Mutating a minibinder against a SUKH-3 domain protein

The target is a SUKH-3 domain containing protein from Pseudonocardiaceae.

Target sequence: MTGFSAEVEHVLRSSGWEPGRQVDSAAWRDALEADGLVHMHEAADRFLAEFGGLRVNLSGGGVSRAQEPFELNPADVESETDRFADWGAHLGMNLFPIGELDRGRYFLGIAESAEIVLVETWVASFGTGDAALEKPILGVAPQVISESS

Starting binder sequence: MSEREKLRRKMILAALSLVNLKGIERITEKDLQSLVAHASGKRGVEGKKVAKEYLEEVEEILEEIKEIIEERNLTVEDLHNLKEKIKIIIEQ

Modelled complex:
Amino acid sequence: MTGFSAEVEHVLRSSGWEPGRQVDSAAWRDALEADGLVHMHEAADRFLAEFGGLRVNLSGGGVSRAQEPFELNPADVESETDRFADWGAHLGMNLFPIGELDRGRYFLGIAESAEIVLVETWVASFGTGDAALEKPILGVAPQVISESS
Amino acid sequence: MSEREKLRRKMILAALSLVNLKGIERITEKDLQSLVAHASGKRGVEGKKVAKEYLEEVEEILEEIKEIIEERNLTVEDLHNLKEKIKIIIEQ
């Protein structure tokens, strides 16, 4: 299960994570699916069952961008489901909101492929799987994959 | 501190975040409009109005950040420290 480096694992554990963590994602599913615009697919369900509700408080210089706090709480993103649906249609991805970065400056989502993305007027990828979560923790900038003009 | 000065400081903070995360060469006018709306806390029509009103100012802020980074060879850590100092001032 864990492919996390020791540094990342320490941060996750300090934030309330442990191997085998499992939380109920049903309330997030009900709330975010209410308008019919997004769907909690299997990758989103698995991710939120393990990491949902975590608040990761960080500050530092980072590797390629500053380490900033983030929160893995879909409830903070309920007002943005139309943006996620619109980007999903544009990119050919089925995106589900999973949280926010930098105190709400940017939103986070997950694709059916388990690709974790940043969503704003542009979309950037942190990559796939559990290893993608390491990047915001270590301060690694995501790769821009699409922009609005 | 006036409401205008508070907004300007929030725009500087958001611009530094955007430079750090997206890279200064890739920032678009649409990104700056979104940045201004976020900094103002305004949504919808009000957010678009504020973004239009302050777009020139935030473009100037971005250009100053670019010049300082280039002239002083600022690192990711330097930018983080600047952001933290600005956050402290805003919270006072």
């Amino acid at each position: 299960m864990t492919g996390f480096s020791a540094e990342v694992e320490h941060v996750l554990r300090s934030s309330g994570w442990e191997p085998g963590r499992q939380v109920d994602s049903a309330a997030w599913r009900d709330a975010l699916e209410a308008d019919g615009l997004v769907h909690m697919h299997e990758a989103a369900d698995r991710f939120l069952a393990e990491f949902g509700g975590l608040r990761v408080n960080l500050s530092g210089g980072g590797v390629s961008r500053a380490q900033e706090p983030f929160e893995l709480n879909p409830a903070d993103v309920e007002s943005e489901t139309d943006r996620f649906a619109d980007w999903g249609a544009h990119l050919g991805m089925n995106l589900f909101p999973i949280g926010e970065l930098d105190r709400g400056r940017y939103f986070l989502g997950i694709a059916e492929s388990a690709e974790i993305v940043l969503v704003e007027t542009w979309v950037a990828s942190f990559g796939t799987g559990d290893a993608a979560l390491e990047k915001p923790i270590l301060g690694v900038a995501p790769q821009v994959i699409s922009e609005s003009s | 501190m006036s409401e205008r000065e508070k907004l300007r400081r929030k725009m500087i903070l958001a611009a530094l975040s955007l430079v750090n995360l997206k890279g200064i060469e890739r920032i678009t006018e649409k990104d700056l409009q979104s940045l201004v709306a976020h900094a103002s806390g305004k949504r919808g029509v009000e957010g678009k109005k504020v973004a239009k009103e302050y777009l020139e100012e935030v473009e100037e802020i971005l250009e100053e950040i670019k010049e300082i980074i280039e002239e002083r060879n600022l690192t990711v850590e330097d930018l983080h420290n600047l952001k933290e100092k600005i956050k402290i001032i805003i919270e006072q």

Every structure and outcome here is a computational prediction, and none comes from an experiment.

Step 1. Binder L18, in helix 1, rests against target W122 and hydrogen-bonds through its backbone to target Y106. What does L18S do to the starting design, the first incumbent? Prediction: Binding is weaker in the model, and the incumbent stays. Serine keeps the backbone bond and adds a hydrogen bond to target R105, but loses W122. A small polar group probably cannot replace leucine's nonpolar cover of the tryptophan ring.

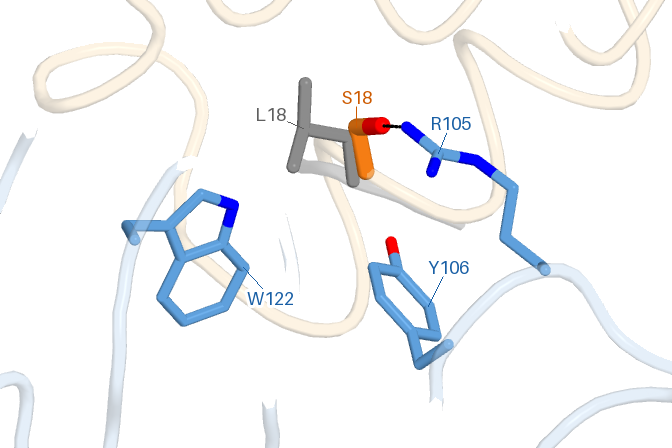
L18S beside target R105, Y106 and W122, with the old side chain gray, the new one orange and target residues blue. In every panel, a dashed line is a polar contact in that particular model; the description keeps to bonds found in a majority of the models.

Step 2. Binder H38, in helix 2, lies against target R105, while K83, in helix 4, forms a salt bridge with target E68. How does H38F/K83L compare? Prediction: Computed binding is about the same, so neither mutation is kept. Phenylalanine still meets R105, leucine only grazes target A66 and E68, and binder S17 loses its hydrogen bond to target Y106. The salt bridge may be dispensable, though the two mutations could offset each other.

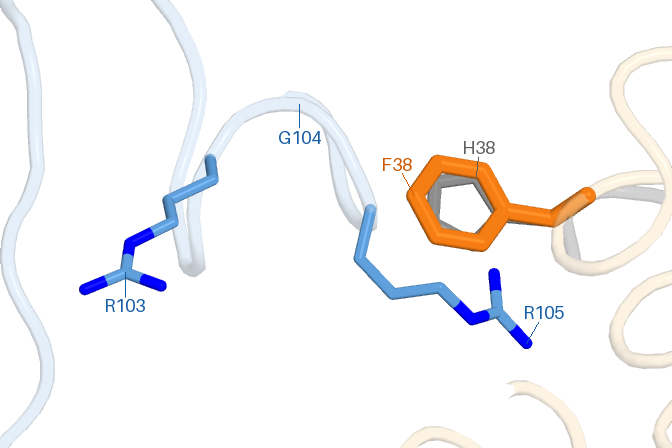
H38F with target R103, G104 and R105.

Step 3. Binder R26, in a loop, leans on target V144, and L35, in helix 2, just brushes target R105. What follows from R26K/L35K? Prediction: The variant underperforms in silico and is dropped. K26 hardly reaches target V144 or E147. K35 bonds to the R105 backbone, meets target Y106 and forms a salt bridge with target E120. However, binder S34 loses its hydrogen bond to E120, and binder L21 leaves target W122. The new contacts may come at the expense of existing ones, but neither mutation is tested alone.

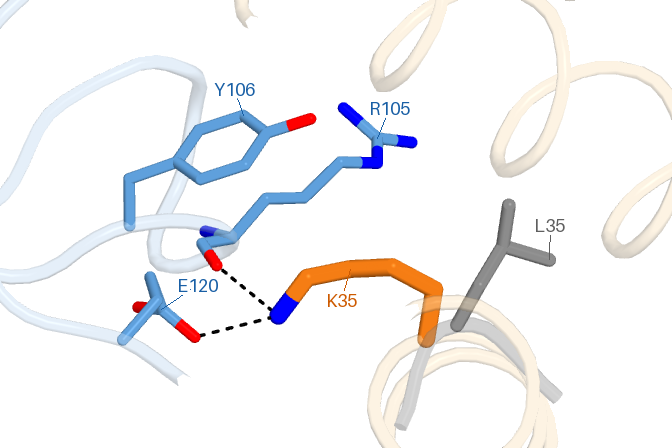
L35K with target R105, Y106 and E120.

Step 4. Binder H80, in helix 4, nestles against target S59, G60, G61 and A66, hydrogen-bonding to S59 and the G60 backbone. With R26 again starting against target V144, how does R26K/H80Y fare? Prediction: It is a poorer predicted binder, and the incumbent holds. Lysine keeps V144. Tyrosine retains the S59 bond but loses G61 and the G60 backbone bond. Histidine's smaller ring may suit this glycine-rich loop better, although R26K could also be responsible.

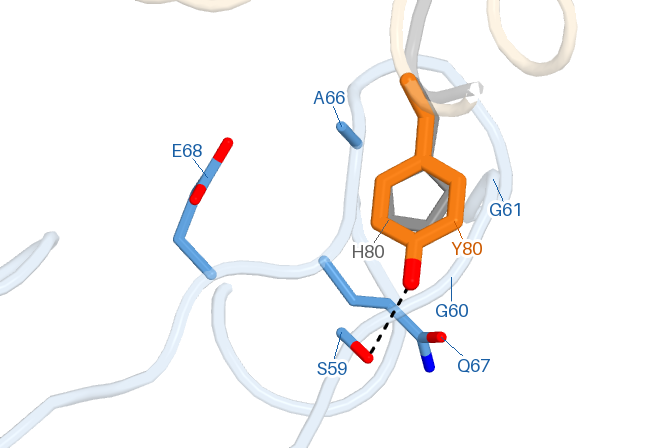
H80Y with target S59, G60, G61, A66 and E68.

Step 5. Binder V76, in helix 4, sits against target G61, R65 and A66. What is the effect of V76A? Prediction: Modelled binding is essentially unchanged, and valine stays. Alanine makes no lasting target contact, and binder L21 slips away from target L118, W122 and P142. These contacts seem to contribute little here.

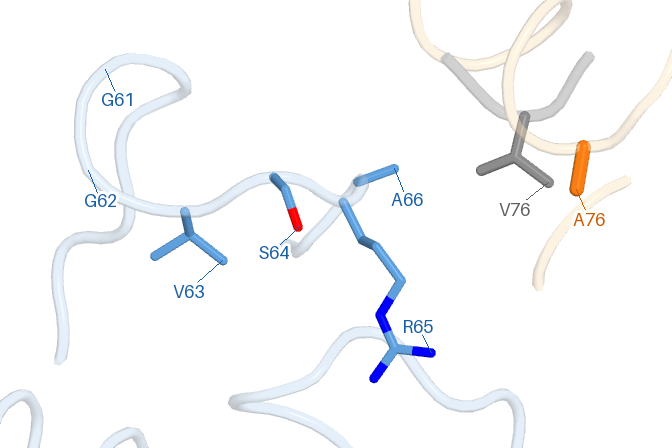
V76A beside the target loop from G61 to A66.

Step 6. Binder D31, in helix 2, hydrogen-bonds to target T121 but lies near the like charge of target E147. What happens with D31Y? Prediction: Predicted binding is far weaker, and the mutation is discarded. The variant cannot be placed on the target with confidence, so its contacts offer no explanation. Possibly a bulky ring does not fit where the short aspartate bonds to T121.

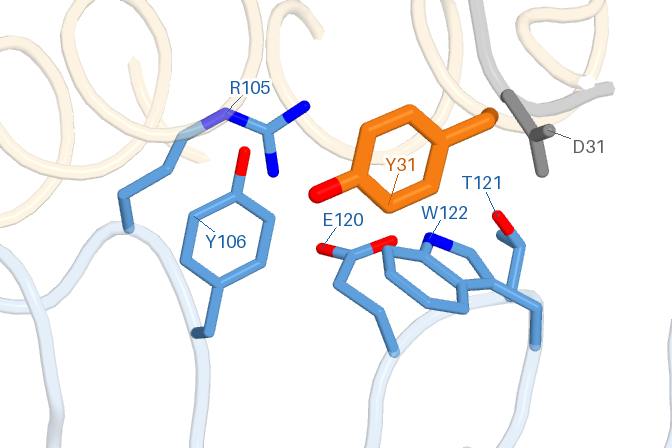
D31Y, laid onto the earlier design's pose, with target R105, Y106, E120, T121 and W122.

Step 7. Binder K30, also in helix 2, touches target T121 and S148. Where does K30Y leave the design? Prediction: It is roughly level with the incumbent in silico and is not adopted. Tyrosine reaches the same residues, while binder K22 loses some contact with target E147. Lysine's chain and an aromatic ring apparently serve equally well.

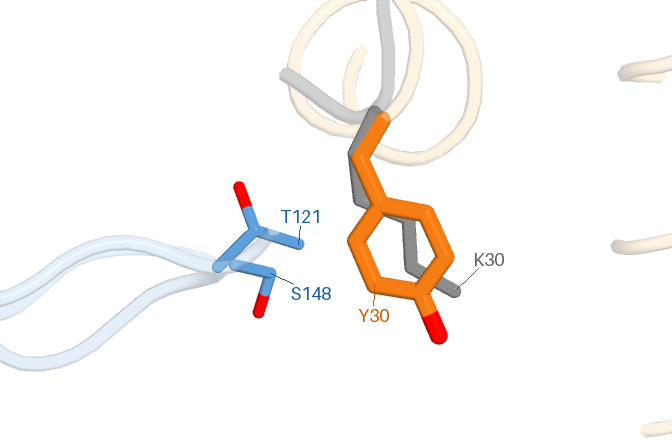
K30Y with target T121 and S148.

Step 8. Binder A14, in helix 1, makes only glancing contact with target R105. What does A14G do? Prediction: The mutation is predicted to strengthen binding, and this variant becomes the incumbent. Glycine lightly touches target R105 and Y106, too small a change to explain the gain. Glycine usually destabilizes helices, but removing the methyl group might let this one settle closer to the target strand.

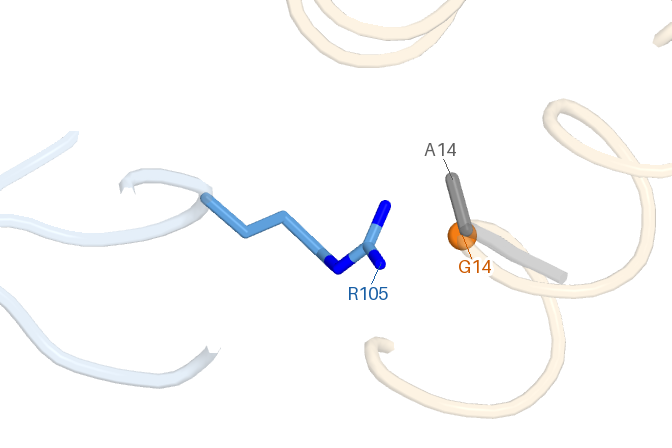
A14G with target R105.

Step 9. In the A14G incumbent, helix 1 residue S17 hydrogen-bonds to target D102 and Y106, and binder K30 rests on target T121. How does S17K/K30R perform? Prediction: It is a much poorer predicted binder and is set aside. R30 keeps T121, and K17 forms a salt bridge with D102. Serine's hydrogen bonds disappear, as does the backbone bond from binder L18 to Y106. The long lysine may disrupt a close fit, though K30R could contribute.

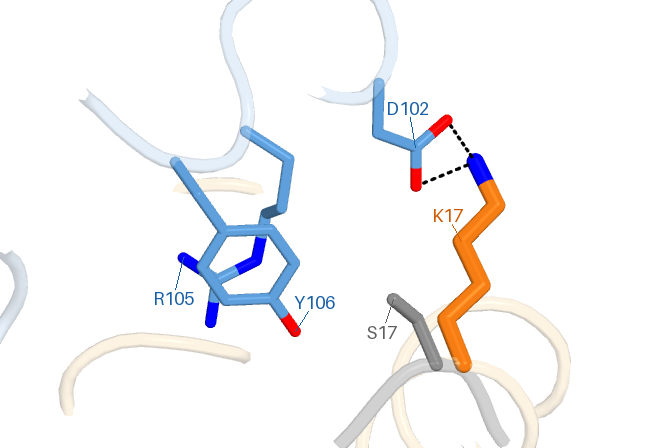
S17K with target D102, R105 and Y106.

Step 10. Binder S17 again starts out bonded to target D102 and Y106. What about S17E alone? Prediction: Predicted binding is weaker, so serine remains. Glutamate bonds to Y106 and forms a salt bridge with target R65, but sits near the negative D102. The binder shifts, and its L18 and L21 lose their hold on Y106. Long side chains of either charge accompany loss of the L18 backbone bond, suggesting that size matters here.

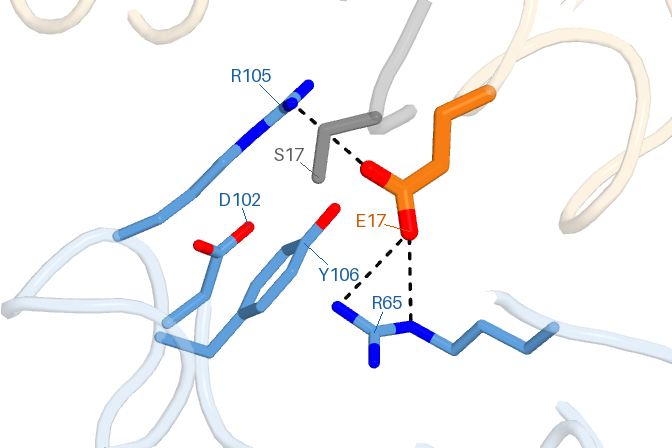
S17E with target R65, D102, R105 and Y106.

Step 11. Binder E91, near the end of helix 4, has no persistent contact with the target. What comes of E91Y? Prediction: Computed binding hardly moves, and the incumbent is retained. Tyrosine finds no stable partner either, so the position probably lies outside the interface.

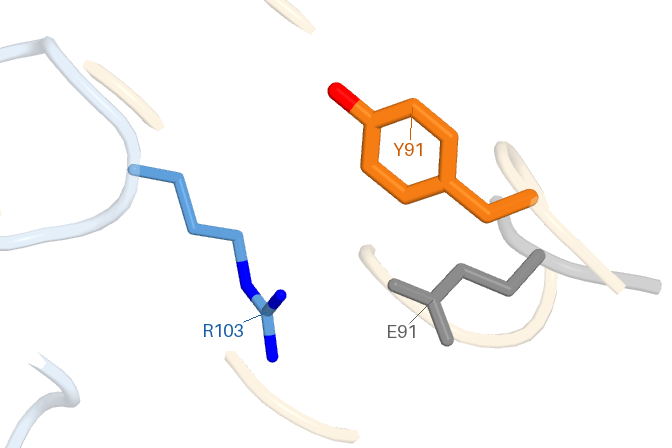
E91Y with target R103.

Step 12. Binder L13, in helix 1, skims target R105, while I89, in helix 4, makes no regular target contact. How does L13Y/I89L compare? Prediction: It outperforms the incumbent in silico, and both mutations join A14G. Tyrosine lies against target D102 and hydrogen-bonds to it, while L89 stays off the interface. Binder N20 gains contact with target R65 and A66, including a bond to the A66 backbone. In helix 4, K87 loses a salt bridge with target E68, and E84 no longer sits close to that like charge. Tyrosine's ring and hydroxyl offer a plausible explanation, but the mutations are never separated.

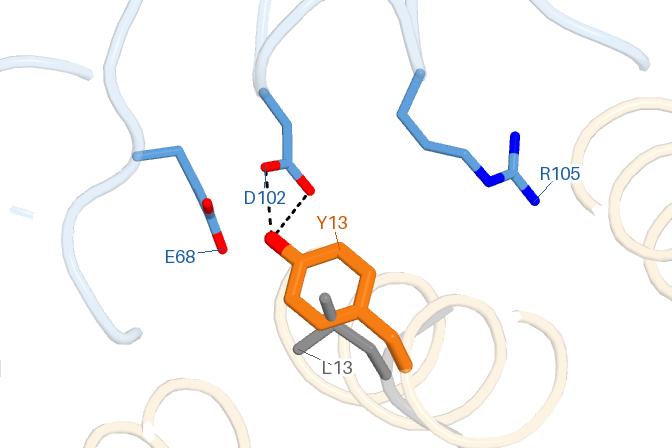
L13Y with target E68, D102 and R105.

Step 13. Binder R26 now touches target V144 and forms a salt bridge with target E147, and E77, in helix 4, hydrogen-bonds to the backbone of target G61. What does R26N/E77L bring? Prediction: The pair is predicted to weaken binding and is not kept. Asparagine scarcely reaches E147, and leucine meets target G60 but has no polar side chain to bond with. Binder D31 also loses its bond to target T121. Any of these lost polar contacts could account for the decline.

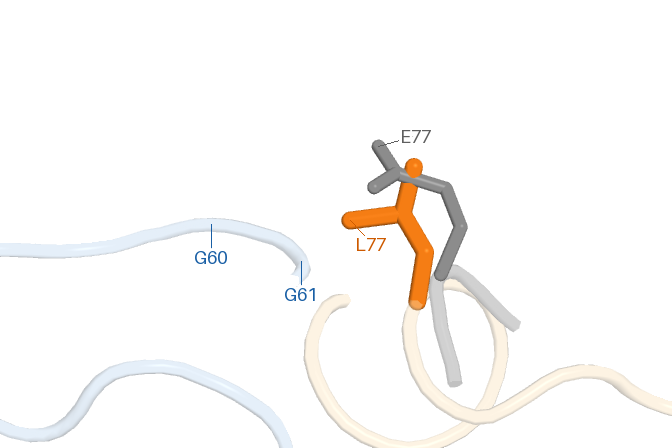
E77L with target G60 and G61.

Step 14. In this incumbent, binder H38 lies along target R105 and hydrogen-bonds to the backbone of target G104. How does H38Y fare? Prediction: It underperforms in silico, leaving the incumbent in place. Tyrosine contacts G104 and R105, but bonds to the backbone of target R103 instead. Phenylalanine seemed tolerated in step 2, so the hydroxyl's extra reach may fit poorly, though that variant had a different background and a second mutation.

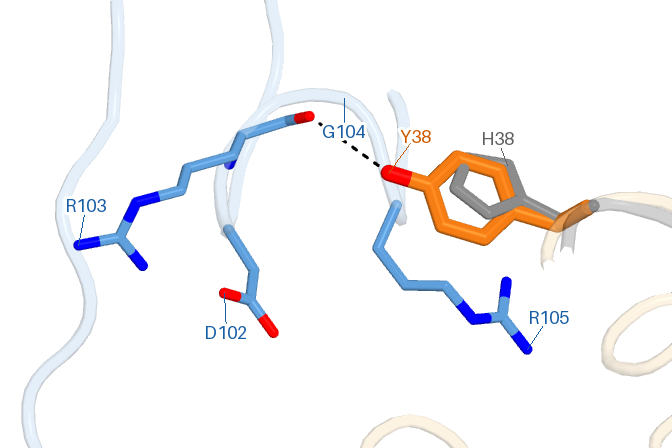
H38Y with target D102, R103, G104 and R105.

Step 15. Binder L18 covers target W122 and bonds through its backbone to target Y106. Nearby in helix 1, N20 touches and hydrogen-bonds to target R65 and A66, and also bonds to target E68. What results from L18A/N20A? Prediction: Modelled binding is far weaker, and both mutations are discarded. A18 keeps the backbone bond but loses W122, as serine did, and A20 holds no steady contact. Both losses probably matter, although the share due to N20A is unknown.

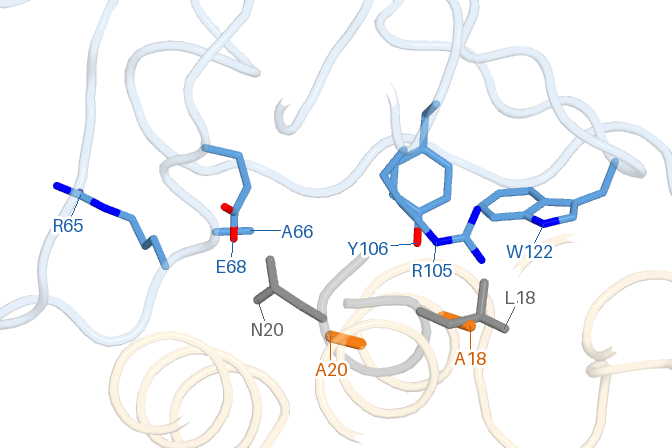
L18A/N20A with target R65, A66, E68, R105, Y106 and W122.

The best design overall carries L13Y/A14G/I89L. It is a far better predicted binder than the starting design, with a confidently modelled interface.

Final binder sequence: MSEREKLRRKMIYGALSLVNLKGIERITEKDLQSLVAHASGKRGVEGKKVAKEYLEEVEEILEEIKEIIEERNLTVEDLHNLKEKIKILIEQ

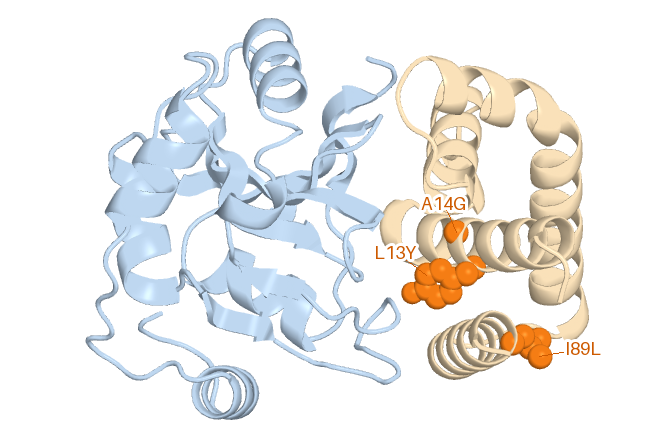
The final complex, with the target pale blue, the binder pale orange and side chains that differ from the start as orange spheres.

The predictions favor a binder whose helix 1 fits closely around target D102, R105 and Y106. That means glycine at 14, a small hydrogen-bonding serine at 17 and a nonpolar leucine at 18 to cover target W122. With support only from paired mutations, they also favor tyrosine at 13 for D102 and asparagine at 20 for the target's R65 to E68 loop. Binder L21 and K22, never varied, add nonpolar contact with target L101 and Y106 and a salt bridge with target E147.

In helix 2, the models prefer the short, polar D31 at target T121 and histidine over tyrosine at 38. More tentatively, they favor R26 reaching target V144 and E147, and E77 and H80 bonding to the backbone of the target's glycine-rich loop. Binder positions 30, 76 and 91 tolerate the substitutions tried. The changes to avoid are long charged side chains at 17, small ones at 18 and tyrosine at 31 or 38. A new salt bridge is no guarantee of stronger predicted binding when existing contacts are lost along the way.